# Exploring a minibinder's interface with NikR

The target is the nickel-binding C-terminal domain of a NikR-type protein from the TACK group: MHNCILKVYLDDEKVLKSIFEALNPDNCILPDNMSISSFINGNCLIIIINCKERIGSLLNTIDELIASINVGIESIKISQQTYK

The starting binder has 72 residues: QIEIENEDEDALVRLSEDDDNGRRSARLTLRDNNNFRIVIEATTDDDDDYEEIVKWFQKTAEKYLKKIAAAQ

Structure prediction before any mutation:
């Protein structure tokens, strides 16, 4: 049994919310023994991963989440330079 | 009971470990000045899996430090 808690702290609530929506679990392919849930608490996006699979599956999922978070941050920074 | 800690709280990358009641956890903190901070805490009850987590965290920390150095 493996557990991971990933927390993303950002001062910008709009950026944080956009990342949260971009990480919608519907966009993830999950093994039967893995679950992901997420929510926002203040300026912190919290992602909880529970995995009964091999540790490699957990680490791959974390890697994908970090990559998605980085892409989301860069995309939103560009958008914030405009009126949107 | 192994704890690796950097006392420099302004560090852009921090890796620490905790072993409490047989629950082994590793925490990796990645920081970008005042823009954002990512904290990853992984917990397992298997010693082999734990070693893999720590190794992965160490590799990730090294990649992040190289990324920061290249950006400066």
């Amino acid at each position: 049994m493996h557990n991971c808690i990933l927390k993303v702290y950002l001062d910008d609530e709009k950026v944080l919310k956009s990342i949260f929506e971009a990480l919608n679990p519907d966009n993830c392919i999950l093994p039967d023994n893995m679950s992901i849930s997420s929510f926002i608490n203040g300026n912190c996006l919290i992602i909880i991963i529970n995995c009964k699979e091999r540790i490699g599956s957990l680490l791959n999922t974390i890697d994908e989440l970090i990559a998605s978070i980085n892409v989301g941050i860069e995309s939103i920074k560009i958008s914030q330079q405009t009126y949107k | 009971q192994i704890e690796i800690e950097n006392e420099d709280e302004d560090a852009l990358v921090r890796l620490s470990e905790d072993d409490d009641n047989g629950r082994r956890s590793a925490r990796l903190t990645l920081r970008d000045n005042n823009n954002f901070r990512i904290v990853i805490e992984a917990t397992t009850d298997d010693d082999d899996d734990y070693e893999e987590i720590v190794k992965w965290f160490q590799k990730t920390a090294e990649k992040y430090l190289k990324k920061i150095a290249a950006a400066q």

The site is a strand edge beside a helix. The binder's third strand pairs with the backbone of target Asn3, Ile5, Lys7 and Tyr9, while its helix lies against target Ile55, Leu59, Ile62 and Asp63. Every structure and binding outcome here is computed, and none is measured.

## Variant 1

What happens to binding if the binder takes F36E, I40F, D49Y and E52V? Predicted binding decreases, so the start remains the incumbent, the best design so far.

The pose shifts. Binder Tyr49 reaches target Asn3 and Leu58 but forfeits a hydrogen bond to His2, while binder Glu36 loses phenylalanine's packing against target Leu10 and Ile73. Abandoning that hydrophobic patch may contribute.

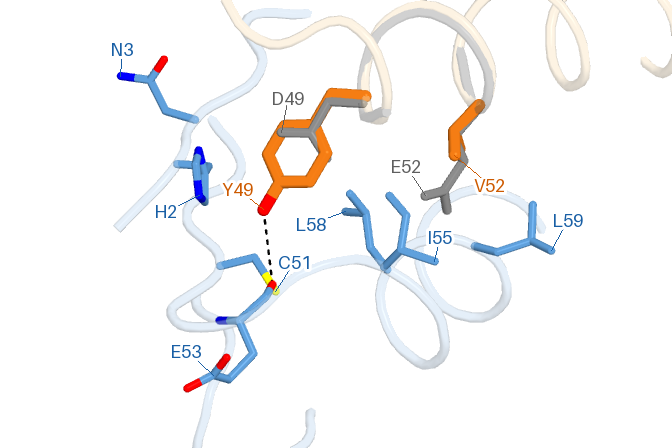
D49Y and E52V near target His2, Ile55 and Leu59, with the old binder overlaid on the new pose (old side chains gray, new orange, target blue). The close-ups each come from a single predicted structure, whose polar contacts are dashed; only those that persist from model to model count as bonds in the text.

## Variant 2

Would N35G, A42I and T43S outperform the incumbent? They are predicted to, and all three carry forward.

Binder Ala42 only grazes the target, whereas Ile42 packs against target Cys4 and Ile62, plausibly filling space between strand and helix. Binder Gly35 remains peripheral and Ser43 keeps its backbone pairing. Elsewhere, binder Arg23 and Trp56 gain hydrogen bonds to target Met1 and Asp63, respectively.

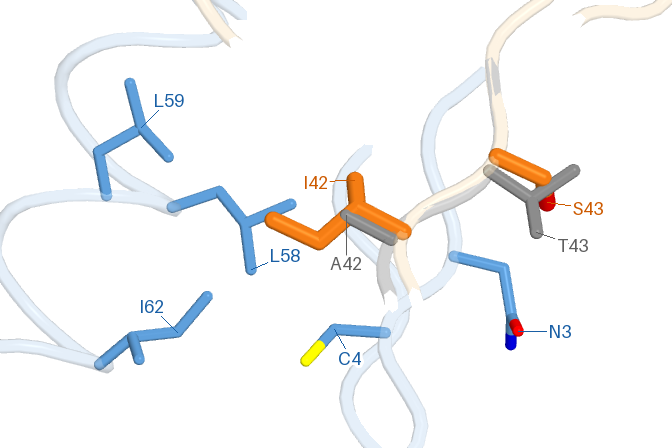
A42I and T43S beside target Asn3, Cys4 and Ile62.

## Variant 3

Do E9P, R23E and K63Q lose or gain affinity? Neither, by prediction, so the incumbent stays.

Binder Glu23 gives up the hydrogen bond to target Met1's backbone, suggesting that bond is dispensable. Binder positions 9 and 63 have no lasting target contact before or after.

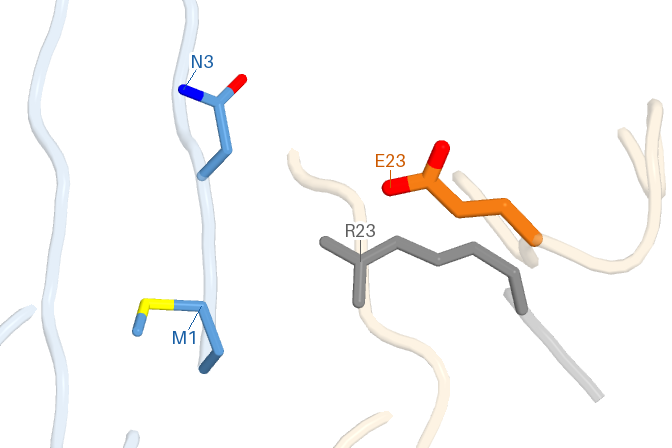
R23E near target Met1 and Asn3.

## Variant 4

Do D49A and T60K help or hurt? They help predicted binding, and both join the incumbent.

Binder Lys60 forms a salt bridge with target Asp63, where threonine has no steady contact. Binder Ala49 releases target His2 but stays against Ile55. The charge pairing is an attractive explanation, though removing an acid beside a hydrophobic residue could also matter.

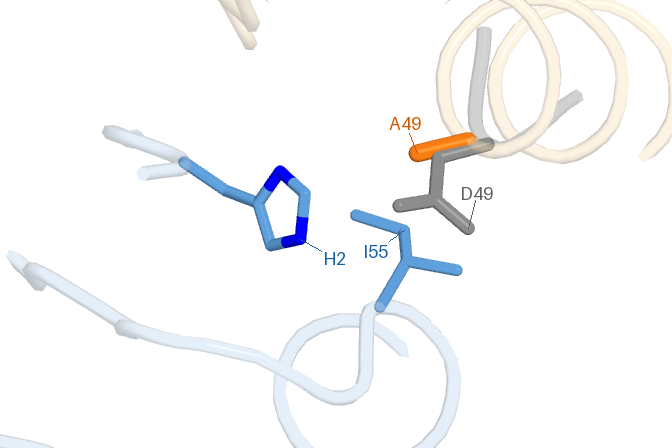
D49A beside target His2 and Ile55.

## Variant 5

Do G35N, F36I and W56G favour or disfavour binding? They disfavour it in the model and are dropped.

Binder Ile36 preserves contact with target Leu10 and Ile73, and Asn35 remains marginal. Binder Gly56 is the likelier cause: it loses tryptophan's hold on target Leu59, Ile62 and Asp63, and glycine tends to destabilise helices.

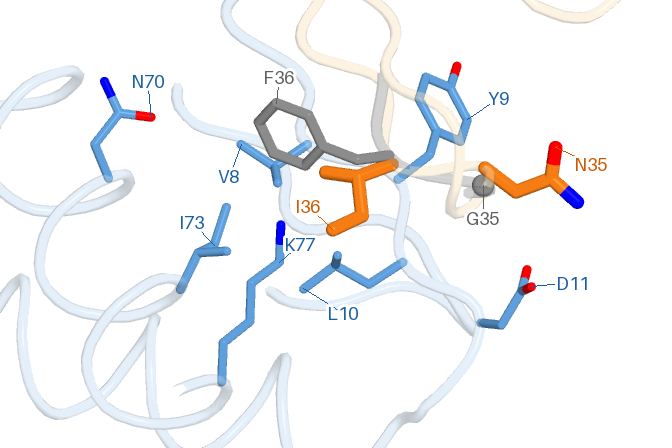
F36I and G35N near target Leu10, Asp11 and Ile73.

## Variant 6

Do R31A and V39I undermine what the incumbent does well? No, predicted binding keeps pace, and the incumbent stays.

Binder Ile39 retains the backbone bond to target Lys7 and adds packing against Tyr9, without evident benefit. Binder position 31 stays out of contact.

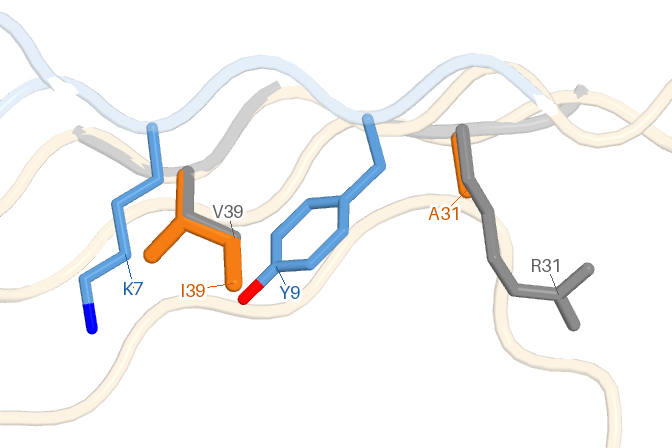
V39I and R31A, shown with target Lys7 and Tyr9.

## Variant 7

What happens with I2V and V39I? Predicted binding stays put, and neither change is kept.

Binder Ile39 again reaches target Tyr9, while binder position 2 remains off the interface. The extra packing appears to count for little.

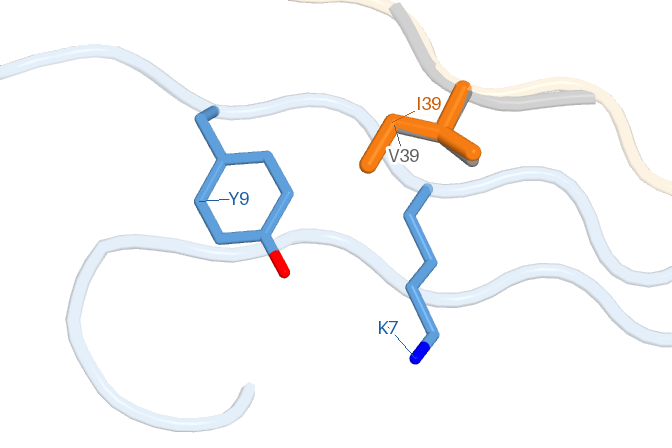
V39I beside target Lys7 and Tyr9.

## Variant 8

Would V39Y, D46A, A49R and E52I beat the incumbent? No, the predictions tie, so it stays.

Binder Tyr39 adds packing along target Lys7, and binder Arg49 reaches target His2. The other changes leave their contacts much as before. These positions seem able to accept quite different chemistry.

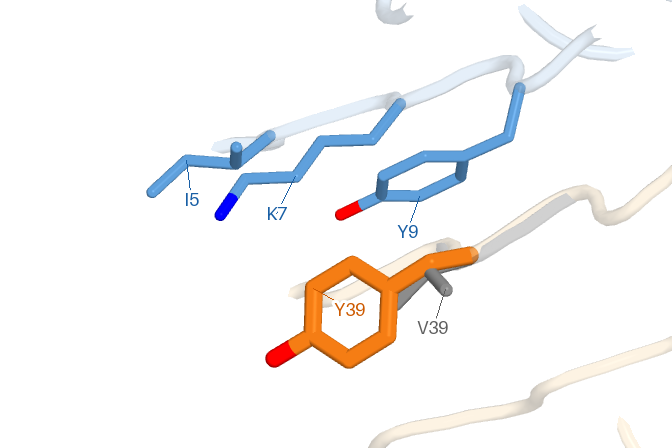
V39Y beside target Ile5, Lys7 and Tyr9.

## Variant 9

Is affinity lost or gained with R37Q, I40L, E41N and T44V? Predicted affinity is lost, and the variant is set aside.

Strand pairing survives, and binder Leu40 even adds contact with target Leu6. Binder Val44, however, lacks threonine's hydroxyl and loses the hydrogen bond to target His2, one possible cost.

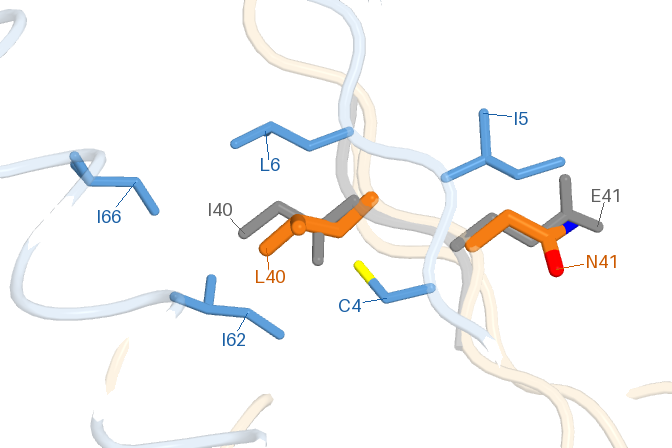
I40L and E41N near target Ile5, Leu6 and Ile62.

## Variant 10

Do R23Q, I38Y, T44A and D46E help or hurt? They hurt modelled binding and are discarded.

Binder Tyr38 extends to target Ile69 and hydrogen-bonds with Asn70. Meanwhile, binder Gln23 and Ala44 lose the bonds to target Met1 and His2. Loosening that end of the strand may outweigh the ring's new contacts.

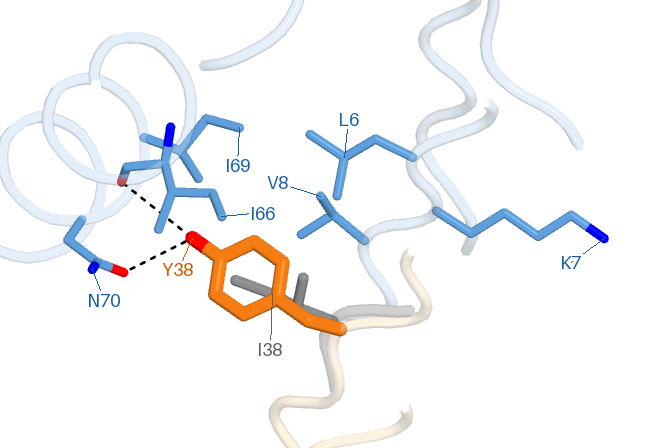
I38Y among target Val8, Ile66, Ile69 and Asn70.

## Variant 11

Is binding favoured or disfavoured by A49F and K60R? The prediction is unfavourable, so the incumbent holds.

Binder Phe49 touches target His2 as well as Ile55, and binder Arg60 maintains the salt bridge to target Asp63. These contacts do not explain the decline.

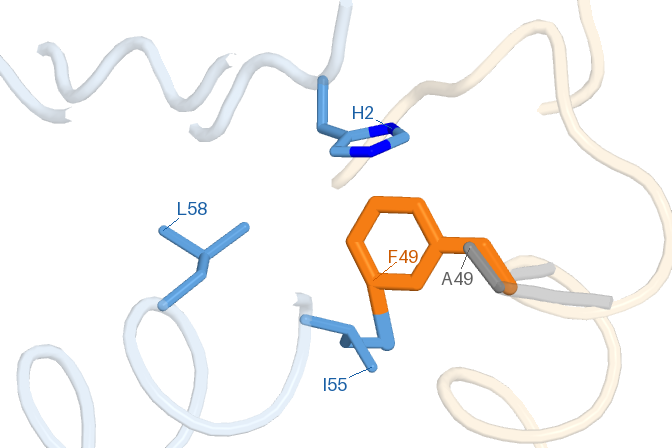
A49F beside target His2, Ile55 and Leu58.

## Variant 12

Do E41Y, S43Y and A49L undermine the incumbent's strengths? Yes, according to the model, and none is kept.

The tyrosines add packing across target Asn3, Ile5 and Lys7. Yet binder Asp45 and Trp56 lose hydrogen bonds to target Met1 and Asp63, and binder Glu52 loses its packing with target Ile55. Accommodating the larger side chains may disturb the fit elsewhere.

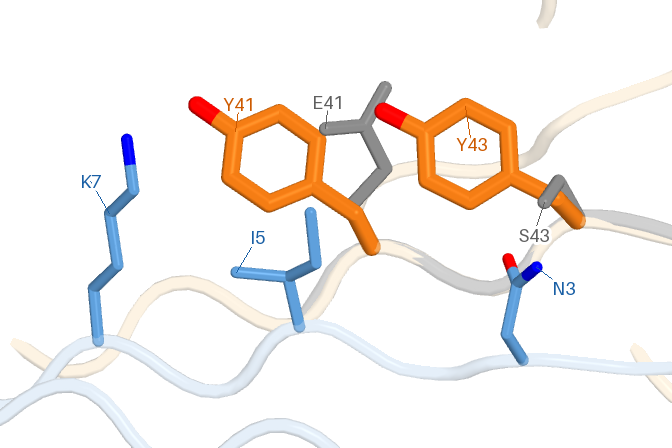
E41Y and S43Y along target Asn3, Ile5 and Lys7.

## Variant 13

How does binding respond to R23E, R37K, I38V and I42P? It is predicted to decrease, leaving the incumbent in place.

Binder Lys37 preserves arginine's contacts, but Val38 no longer packs against target Val8 and Ile66. Binder Pro42 loses target Ile62, and proline suits strands poorly. A thinner hydrophobic core is a plausible cause.

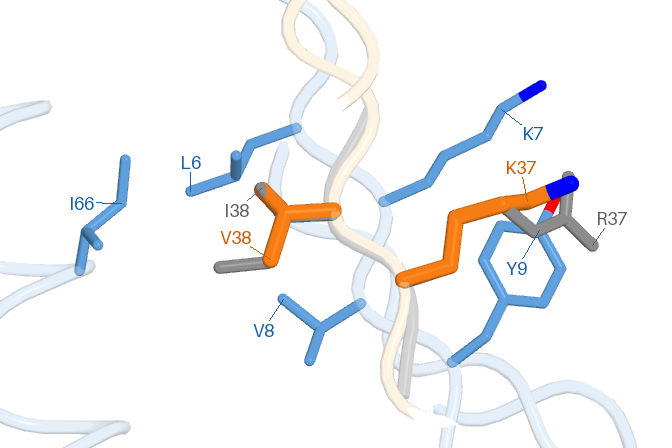
R37K and I38V near target Val8, Tyr9 and Ile66.

## Variant 14

Would I38V, S43I, D46P and K60E outperform the incumbent? No, they are expected to underperform and are dropped.

Binder Glu60 replaces the salt bridge with a like charge beside target Asp63, which also loses its hydrogen bond from binder Trp56. The shorter binder Val38 stops packing against target Ile66. Repulsion and reduced packing could both contribute.

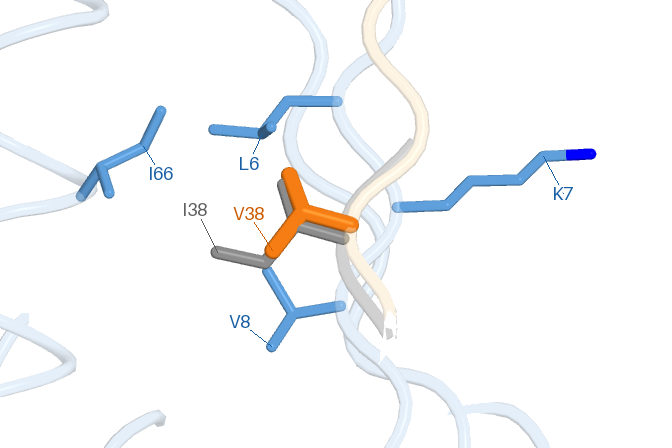
I38V near target Leu6, Val8 and Ile66.

## Variant 15

Do V39W, S43Q and W56Y lose or gain affinity? Computed affinity holds level, and the incumbent remains.

Binder Tyr56 loses target Ile62 but retains Leu59 and the hydrogen bond to Asp63, suggesting another aromatic donor can serve here. Binder Trp39 adds packing against target Ile5 and Lys7, which might compensate.

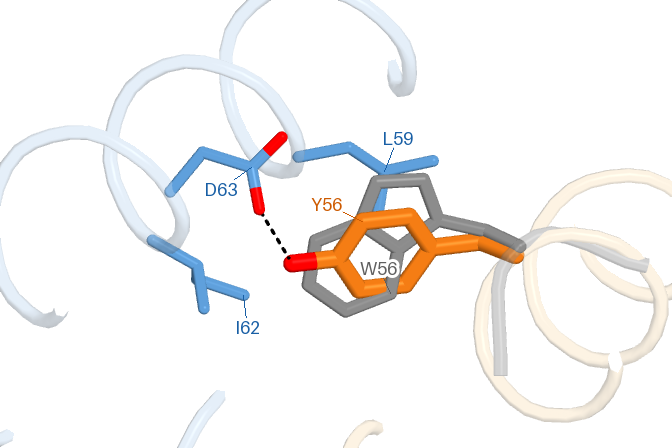
W56Y beside target Leu59, Ile62 and Asp63.

## Variant 16

Do R23Q, V39A and I42A help or hurt? They hurt predicted binding and are left behind.

Binder Ala39 keeps its backbone pairing, but Ala42 surrenders packing against target Cys4 and Ile62. Hydrogen bonds from binder positions 23 and 56 also disappear. Since variant 3 tolerates losing the bond at 23, suspicion falls more on position 42.

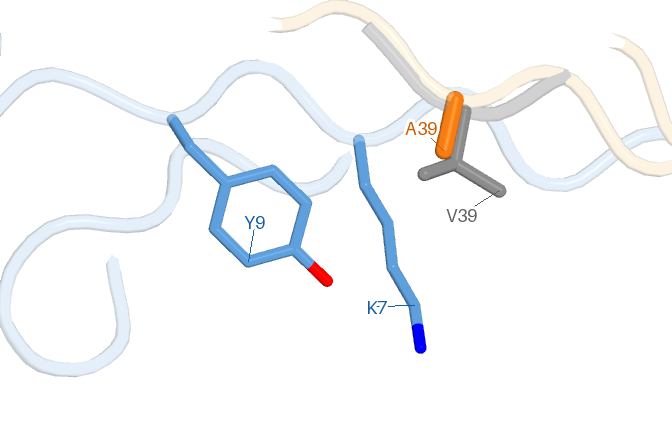
V39A beside target Lys7 and Tyr9.

## Variant 17

Do I38M, E52R, I53V and K63E favour or disfavour binding? They favour it in the model, making this the new incumbent.

Binder Met38 reaches target Leu6 as well as Val8 and Ile66, although binder Ile40 eases off target Ile62. Binder Arg52 and Val53 still meet target Ile55, and binder Glu63 makes no steady contact. Flexible methionine may fit this hydrophobic groove better, but its effect is not isolated.

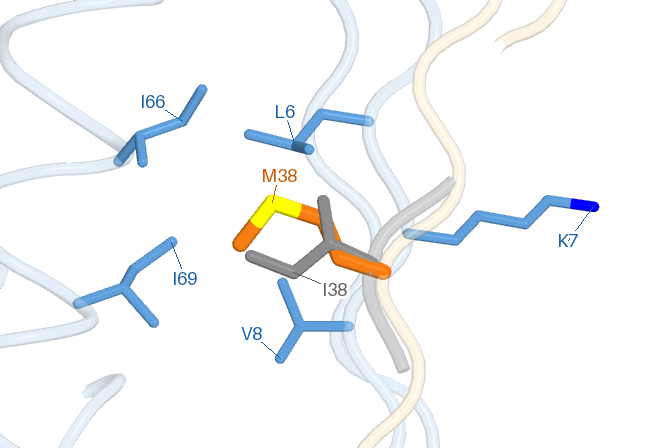
I38M among target Leu6, Val8 and Ile66.

## Variant 18

Do I40V, S43D, A49Q and K60E undermine the incumbent? Yes, predicted binding falls, and they are not kept.

Binder Asp43 gains a hydrogen bond to target Asn3, and binder Gln49 bonds to the backbone of target Glu53 and Ile55. Binder Glu60 again faces target Asp63, and trading attraction for repulsion probably outweighs those additions.

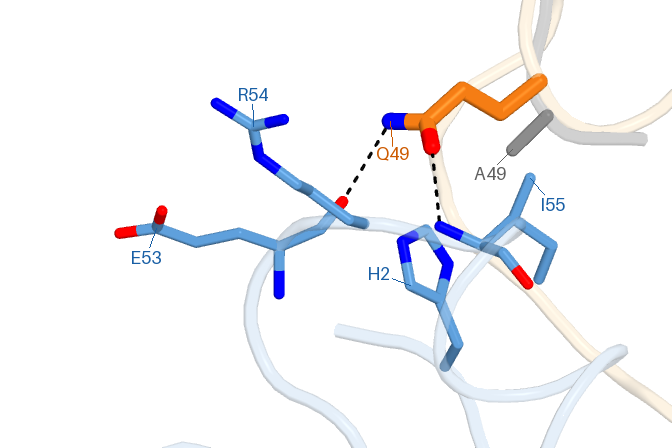
A49Q near target His2, Glu53 and Ile55.

## What the predictions favour

Variant 17 is the best overall, with far better predicted binding than the start. It carries N35G, I38M, A42I, T43S, D49A, E52R, I53V, T60K and K63E.

Its sequence is: QIEIENEDEDALVRLSEDDDNGRRSARLTLRDNNGFRMVIEISTDDDDAYERVVKWFQKKAEEYLKKIAAAQ

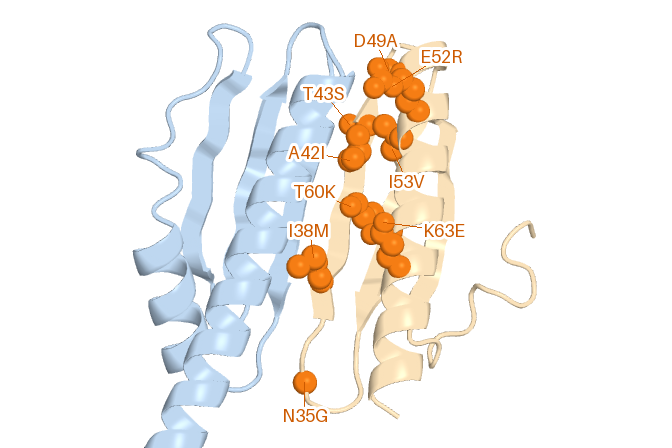
The final complex, with the target pale blue, the binder pale orange and side chains that differ from the start as orange spheres.

The predictions favour a binder strand that pairs with the target through backbone positions 37, 39, 41 and 43, with considerable side-chain freedom at 39. Hydrophobic residues complete the fit: binder Phe36 on target Leu10 and Ile73, binder Met38 among target Leu6, Val8 and Ile66, and binder Ile42 against target Cys4 and Ile62. Binder Thr44 offers target His2 a hydrogen bond.

On the binder helix, they favour Ala49 against target Ile55, an aromatic hydrogen-bond donor at 56, and Lys60 opposite target Asp63.

Because changes come in groups, individual effects remain inferences. Still, the predictions argue against an acid at binder position 36 or 60, glycine at 56, shortening 38 or 42, and removing the hydroxyl at 44.